Client: A proline in a target loop sits amid several of my nanobody's side chains. What surrounds it? The target is a putative quinol monooxygenase from unclassified Frankia.

Target sequence: MPPVAVMFTFSVPADKIDDAIGILGEISAAMKAEEPAVLMHVSHQRADKPGSFAFYELYPDETAFKAHGKGPIMKAAGRRLNALMEQPGKGFILSPVTGVGLPTSARP

Starting nanobody: EVQLVESGGGLVQPGRSLTLSCAASGFTDPILNAGWYRQAPGKQRELVAAIILDGTYYADSVKGRFTISRDNAKNSIYLQMNSLRPEDTALYYCAATAWNDPNTYWGQGTQVTVSS

This is the structural model for those sequences.
Amino acid sequence: MPPVAVMFTFSVPADKIDDAIGILGEISAAMKAEEPAVLMHVSHQRADKPGSFAFYELYPDETAFKAHGKGPIMKAAGRRLNALMEQPGKGFILSPVTGVGLPTSARP
Amino acid sequence: EVQLVESGGGLVQPGRSLTLSCAASGFTDPILNAGWYRQAPGKQRELVAAIILDGTYYADSVKGRFTISRDNAKNSIYLQMNSLRPEDTALYYCAATAWNDPNTYWGQGTQVTVSS
């Protein structure tokens, strides 16, 4: 099964930025402990719009991608994050092509 | 063209139930997020319930009373609202995003009023 990458973006109101960053840290810590199949799951904040955030996500295959989305971390902390969003988040499914630091298990 | 059309709102007494429907059409990519948001007079719009992939999410104020569901055959999203309270009074909006689509789609809203 081919590797899967995702770019997911969302925004929160200005008074919820610190809450969002806290939840993102909880998600990262939990994933590090409990989801070793995930290759990368990195959150970003836009420098020019601090309420706007993005995830870059990298999975070895579709099975790992679906397991993360259905898993307990996203059910718990993802719910709290979604509650802060001004509108539904947006996602793009991507296929890795090349890169520096791209793990062997995510190479086409 | 993507369209979301809400229906099922109305005036009901406290403790009663309503089912809201959101008919979706025109999507060419799979829906990523779909949900119900509400806005009461003088308040900010808030999430009520959402479906993201296979997961469901609820605001704390409605958990245990409201159920979101999806019927792929009818391309529709439902909100079953039980044990309605006056504080549930609001304009309810259906909203959705799709994979690989930069747009957020919103319905026009359906009014729910809970009053004696």

Consultant: That is target P88, numbering each chain sequentially rather than by an antibody scheme. Binder N33, Y37, A95, T97, T104 and W106 gather around it, while binder W99 and N100 lie along the adjoining target strand. All structures and outcomes here are computed predictions, not measurements, and real binding may differ. Each variant is compared with the reference, the best design so far.

Client: What does N103W do in CDR3?

Consultant: It ranks lower than the start. Asparagine and tryptophan both merely graze target K90, so the large ring gains no packing, though the contacts don't explain the drop.

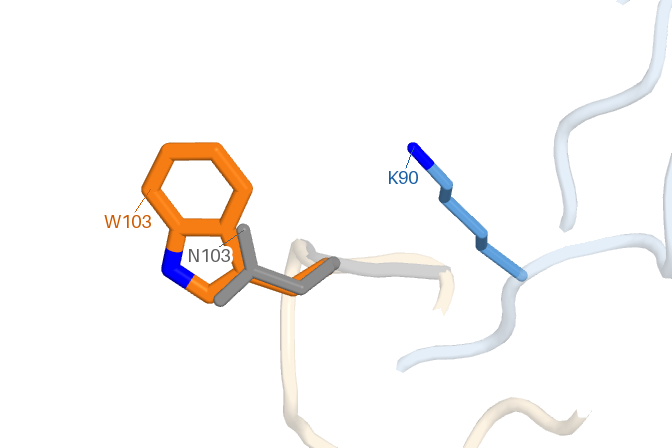
Binder swap N103W beside target K90, with the old side chain gray, the new one orange and target residues blue. Each close-up shows one of several predicted models, with close polar atoms joined by dashes; the description keeps to bonds found in a majority of the models.

Client: And L32Y+W99R+N100D?

Consultant: That ranks far lower. In the reference, binder L32 rests against target F8, K90 and G91, and binder W99 against target V6, F65, G91, F92 and I93. Binder N100 hydrogen-bonds to the same strand. The variant cannot be placed reliably. New charges probably suit this largely hydrophobic patch poorly, but no single swap can be blamed.

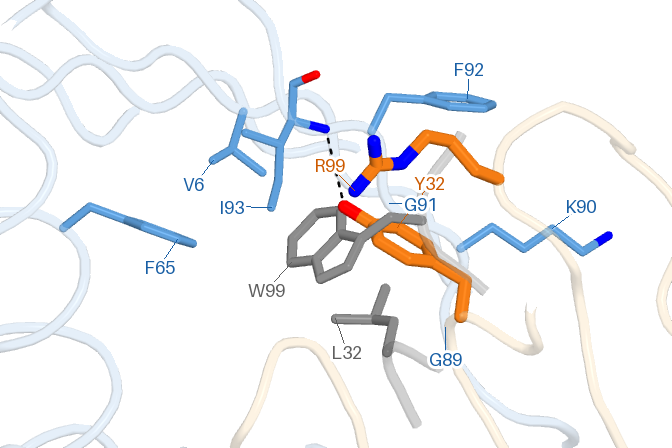
L32Y and W99R near target V6, F65 and G89 through I93.

Client: What about L32S+N33Y+N100V?

Consultant: It is computed to be strongly unfavorable, and its position on the target is uncertain. Serine shrinks the side chain facing target F8, while the other swaps remove amides that face the backbone of target G89 and I93. Any of these could contribute.

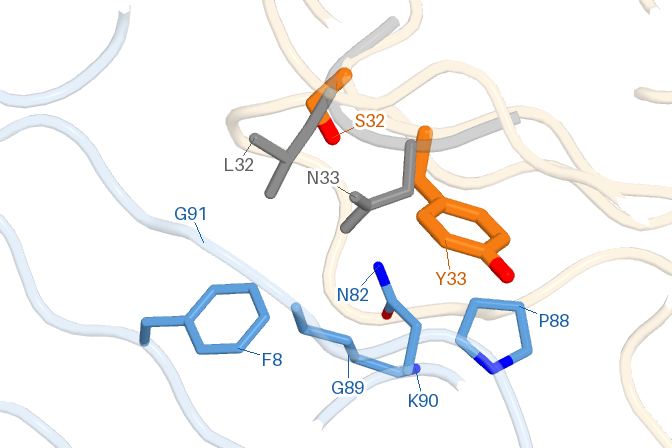
N33Y and L32S near target F8, N82 and P88 through G91.

Client: How does N33Q fare in CDR1?

Consultant: It ranks higher and becomes the reference. Glutamine keeps the contact with target P88 and the hydrogen bond to the G89 backbone, and adds packing on F8 and a hydrogen bond to N82. Its extra methylene plausibly gives the amide more reach. Elsewhere, binder L47 gains target A83, while binder R45 loses its bond to target E86 and binder D54 its packing on target K70.

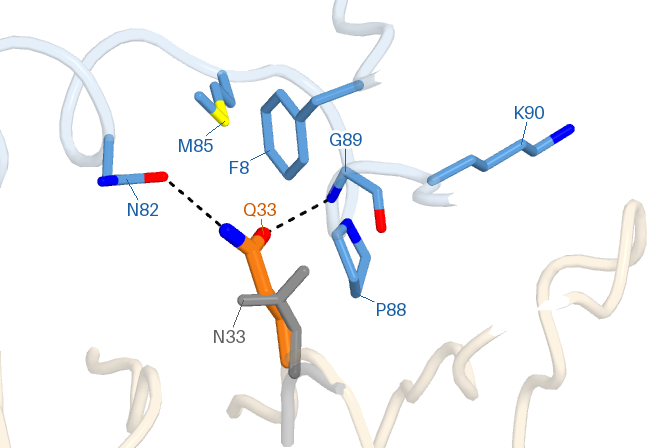
N33Q among target F8, N82, P88 and G89.

Client: And Q33Y at the same position?

Consultant: This variant ranks much lower. Tyrosine still meets target P88 but loses F8 and the hydrogen bonds to N82 and G89. The ring apparently cannot stand in for the amide.

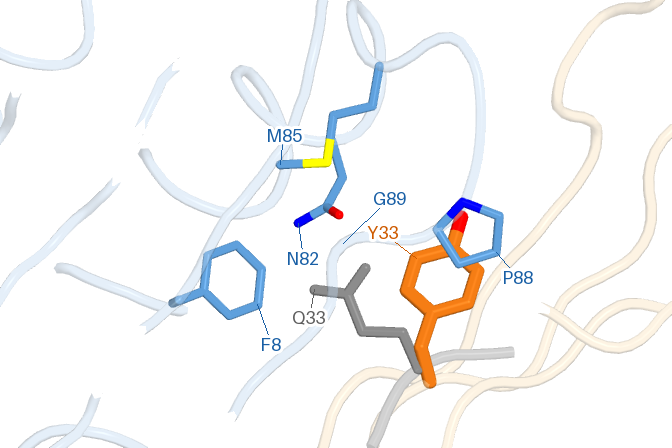
Q33Y with target F8, N82, P88 and G89.

Client: What happens with Y57E in CDR2?

Consultant: The ranking is about level, so tyrosine stays. Either side chain lies against target R79. Glutamate might be expected to pair with that arginine, but no salt bridge appears.

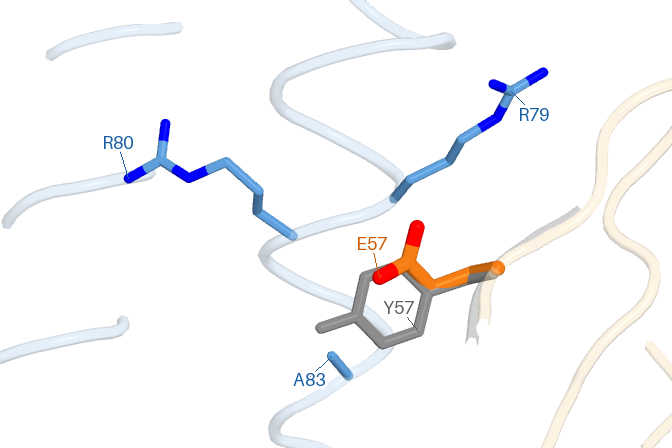
Y57E beside target R79, R80 and A83.

Client: How about Q33F+T97I+W99I?

Consultant: The combination is computed to be highly unfavorable, with no dependable placement. In the reference, binder Q33 and T97 both hydrogen-bond to the target G89 backbone. The swaps remove their polar groups along with the broad ring of binder W99, and these effects cannot be separated.

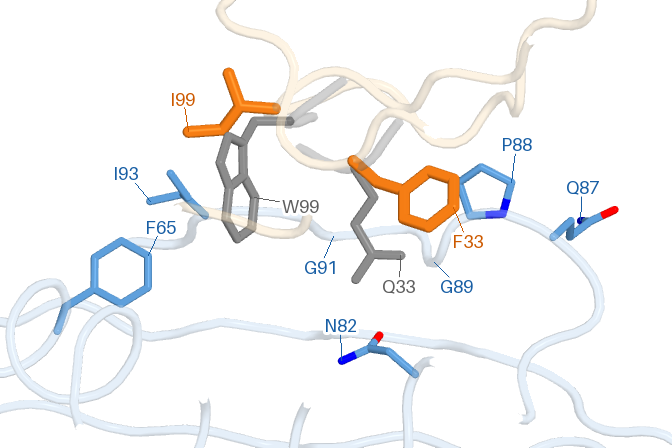
Q33F and W99I laid onto the reference pose, near target F65, P88, G89 and I93.

Client: Does Y57D change anything?

Consultant: It ranks about the same and is not kept. Aspartate also leans on target R79, while binder I52 loses contact with target N82. Neither acid offers an evident advantage here.

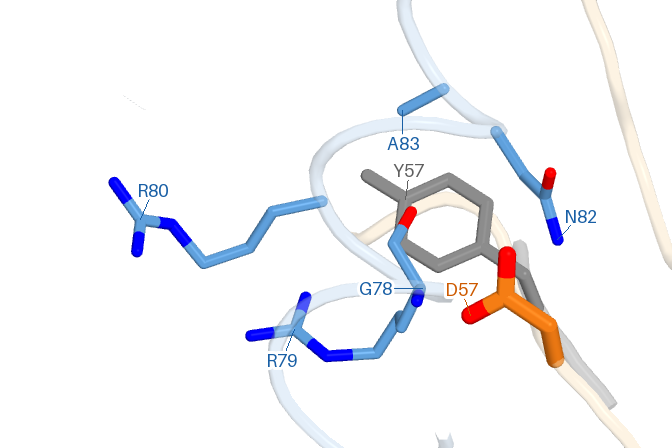
Y57D near target R79, N82 and A83.

Client: What of G55N+T56P+T104V?

Consultant: Together they are computed to be favorable, and all three join Q33 in the reference. Binder N55 brushes target G69 and K75, where glycine had no steady contact. Binder P56, like the threonine before it, only skims target R79. Binder V104 gives up a hydrogen bond to target Q87 but still packs there and adds K90. Meanwhile binder Q33 loses its bond to target N82. Proline may stiffen CDR2, or valine may suit the lysine's hydrocarbon stem, but the credit belongs to the set.

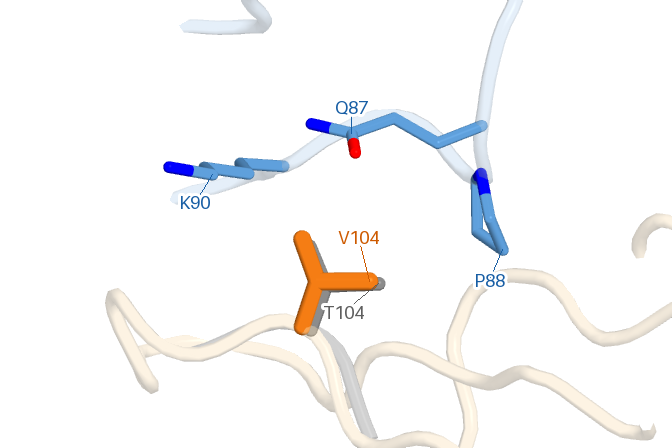
T104V beside target Q87, P88 and K90.

Client: And V104I?

Consultant: The rank is essentially unchanged, so valine remains. Isoleucine keeps target Q87 and K90 and adds P88, and the backbone of binder P56 gains a hydrogen bond to target R79. Extra contacts do not always lift a design.

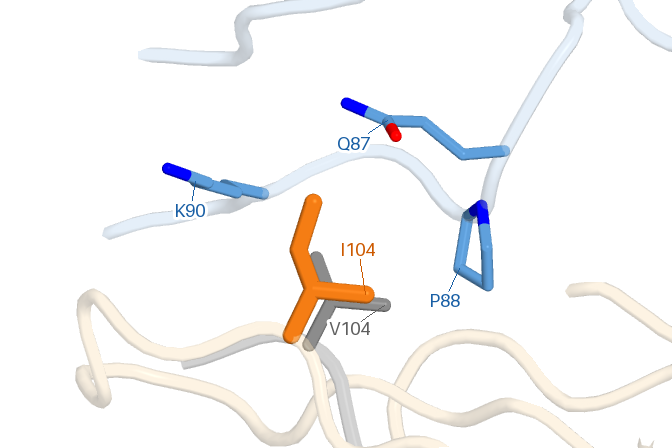
V104I with target Q87, P88 and K90.

Client: What does Y57G do?

Consultant: It ranks higher and is carried forward. In this reference tyrosine lies against target R79, N82 and A83, which glycine hardly reaches. Binder V104 also shifts from target Q87 to P88. Lost contact doesn't itself explain a gain. Since both acids were neutral, albeit in an earlier reference, glycine's tiny size or backbone freedom may help CDR2 settle beside the helix.

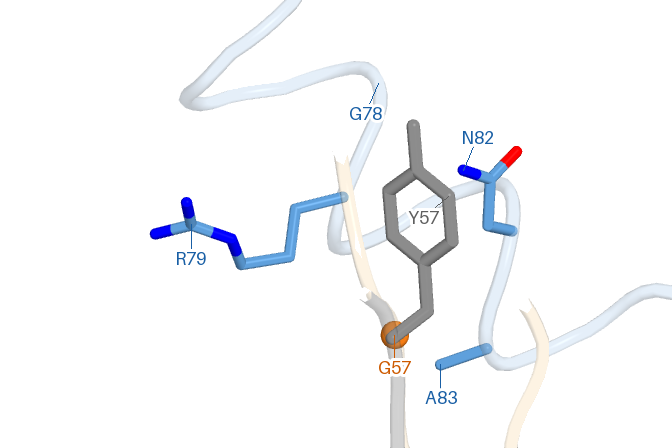
Y57G beside target G78, R79, N82 and A83.

Client: How does P30K+L32N+P56T compare?

Consultant: It ranks lower. Binder position 30 has no steady contact either way, and 56 stays at the fringe. Binder L32 packs against target F8 and K90, which asparagine only grazes. Binder I52 also loses target F8 and binder V104 loses target P88, although binder Q33 gains packing on target F8 and G89. Poorer hydrophobic cover of F8 is a plausible cause, but L32N is not isolated.

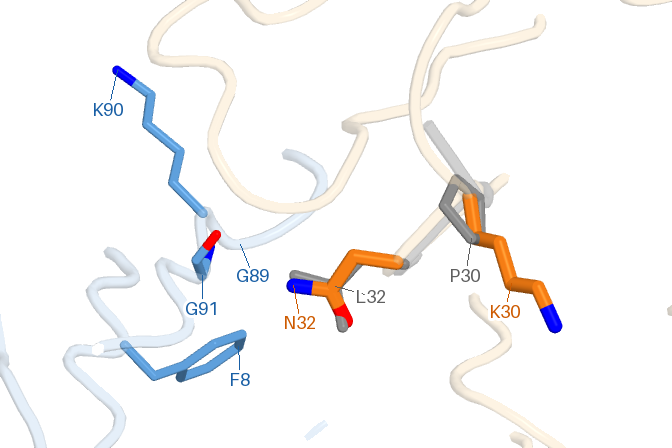
L32N and P30K with target F8, G89, K90 and G91.

Client: What about N100S alone?

Consultant: That swap is computed to be unfavorable. The main-chain hydrogen bond with target G91 survives, but the packing on F92 and the bond to the I93 backbone disappear. Serine is probably too short to supply them.

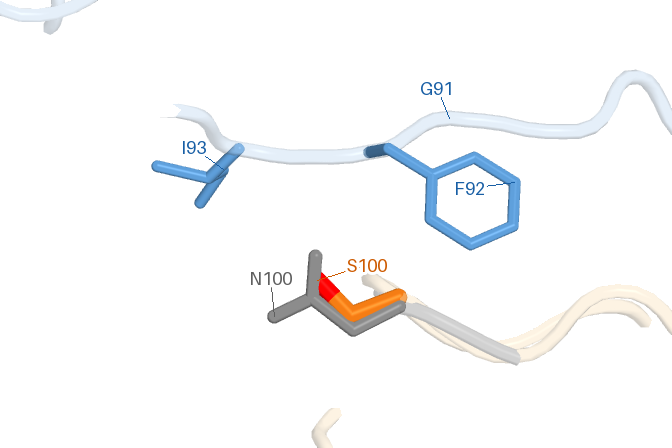
N100S along target G91, F92 and I93.

Client: And I52Y in CDR2?

Consultant: It roughly ties with the reference, which keeps isoleucine. Snug contact with target F8 and N82 gives way to glancing contact with G69 and N82, so that packing seems dispensable.

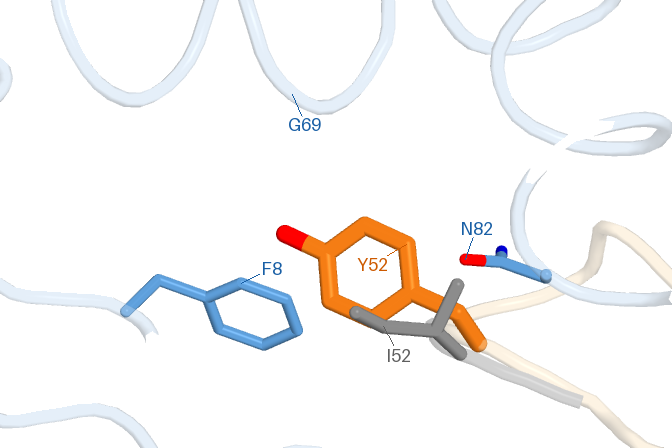
I52Y near target F8, G69 and N82.

Client: How does T97M do in CDR3?

Consultant: It ranks far lower. Threonine sits against target P88 and G89 and hydrogen-bonds to the G89 backbone, whereas the variant finds no trustworthy pose. Methionine is longer and lacks the hydroxyl, so crowding, the missing bond or both may be responsible.

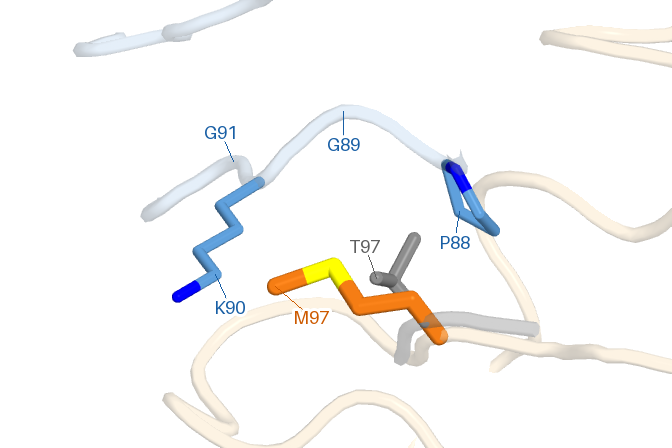
T97M beside target P88 through G91.

Client: What is the effect of D101G?

Consultant: It is computed to be unfavorable. Aspartate only skims target G91 and F92, and glycine only F92, but neighboring binder P102 loses its packing on that ring. The aspartate may help hold CDR3 in shape.

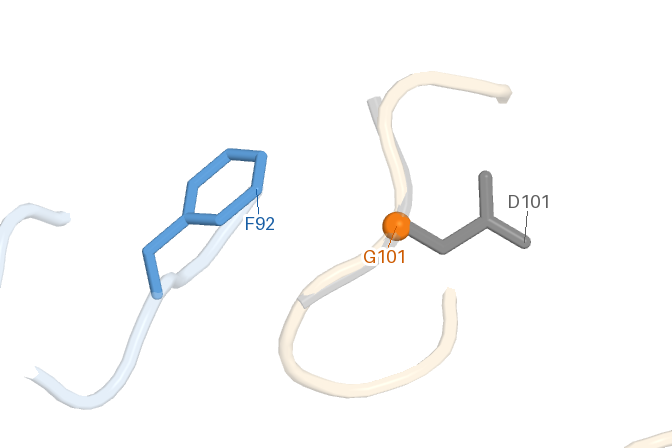
D101G near target F92.

Client: And Q33L?

Consultant: Leucine ranks much lower. It keeps target P88 but cannot make the side-chain hydrogen bond to the G89 backbone. Because it is close to glutamine in size, this points to the amide as the important feature, consistent with Q33Y.

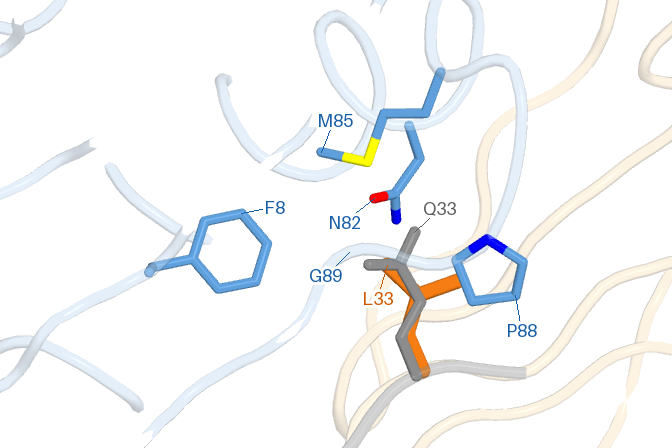
Q33L among target F8, N82, P88 and G89.

Client: What does V104Y give?

Consultant: A variant that ranks lower. Tyrosine retains target K90 but trades P88 for Q87. With isoleucine tolerated, the ring may simply be too bulky for this spot.

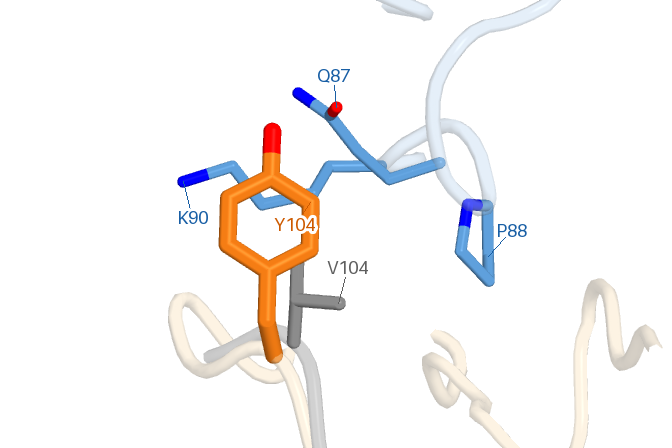
V104Y beside target Q87, P88 and K90.

Client: Which design comes out best overall?

Consultant: The one carrying N33Q+G55N+T56P+Y57G+T104V. It ranks far higher than the start, and its interface is predicted with confidence.

Its sequence: EVQLVESGGGLVQPGRSLTLSCAASGFTDPILQAGWYRQAPGKQRELVAAIILDNPGYADSVKGRFTISRDNAKNSIYLQMNSLRPEDTALYYCAATAWNDPNVYWGQGTQVTVSS

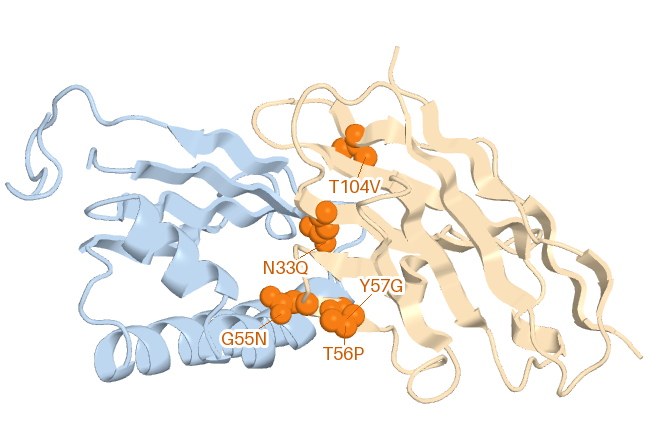
The whole final complex, with the target pale blue, the binder pale orange and side chains that differ from the start as orange spheres.

Client: So what does this target want from a binder?

Consultant: The predictions favor enclosing target P88 while hydrogen-bonding to the backbone just beyond it. For target G89, that means an amide at binder 33, preferably glutamine, and threonine at binder 97. Binder N100 extends the bonding to target G91 and I93.

Around those bonds, the favored design keeps binder W99 on the hydrophobic patch by target V6 and F65, and binder L32 on target F8, though the evidence for both comes from combined swaps. A compact branched side chain, valine or isoleucine, suits binder 104. In CDR2 the predictions favor glycine at 57 alongside N55 and P56, and show no gain from an acid at 57 facing target R79.

They argue most strongly against leucine or tyrosine at binder 33 and methionine at 97. They also disfavor serine at 100, glycine at 101, and large aromatic rings at 103 or 104.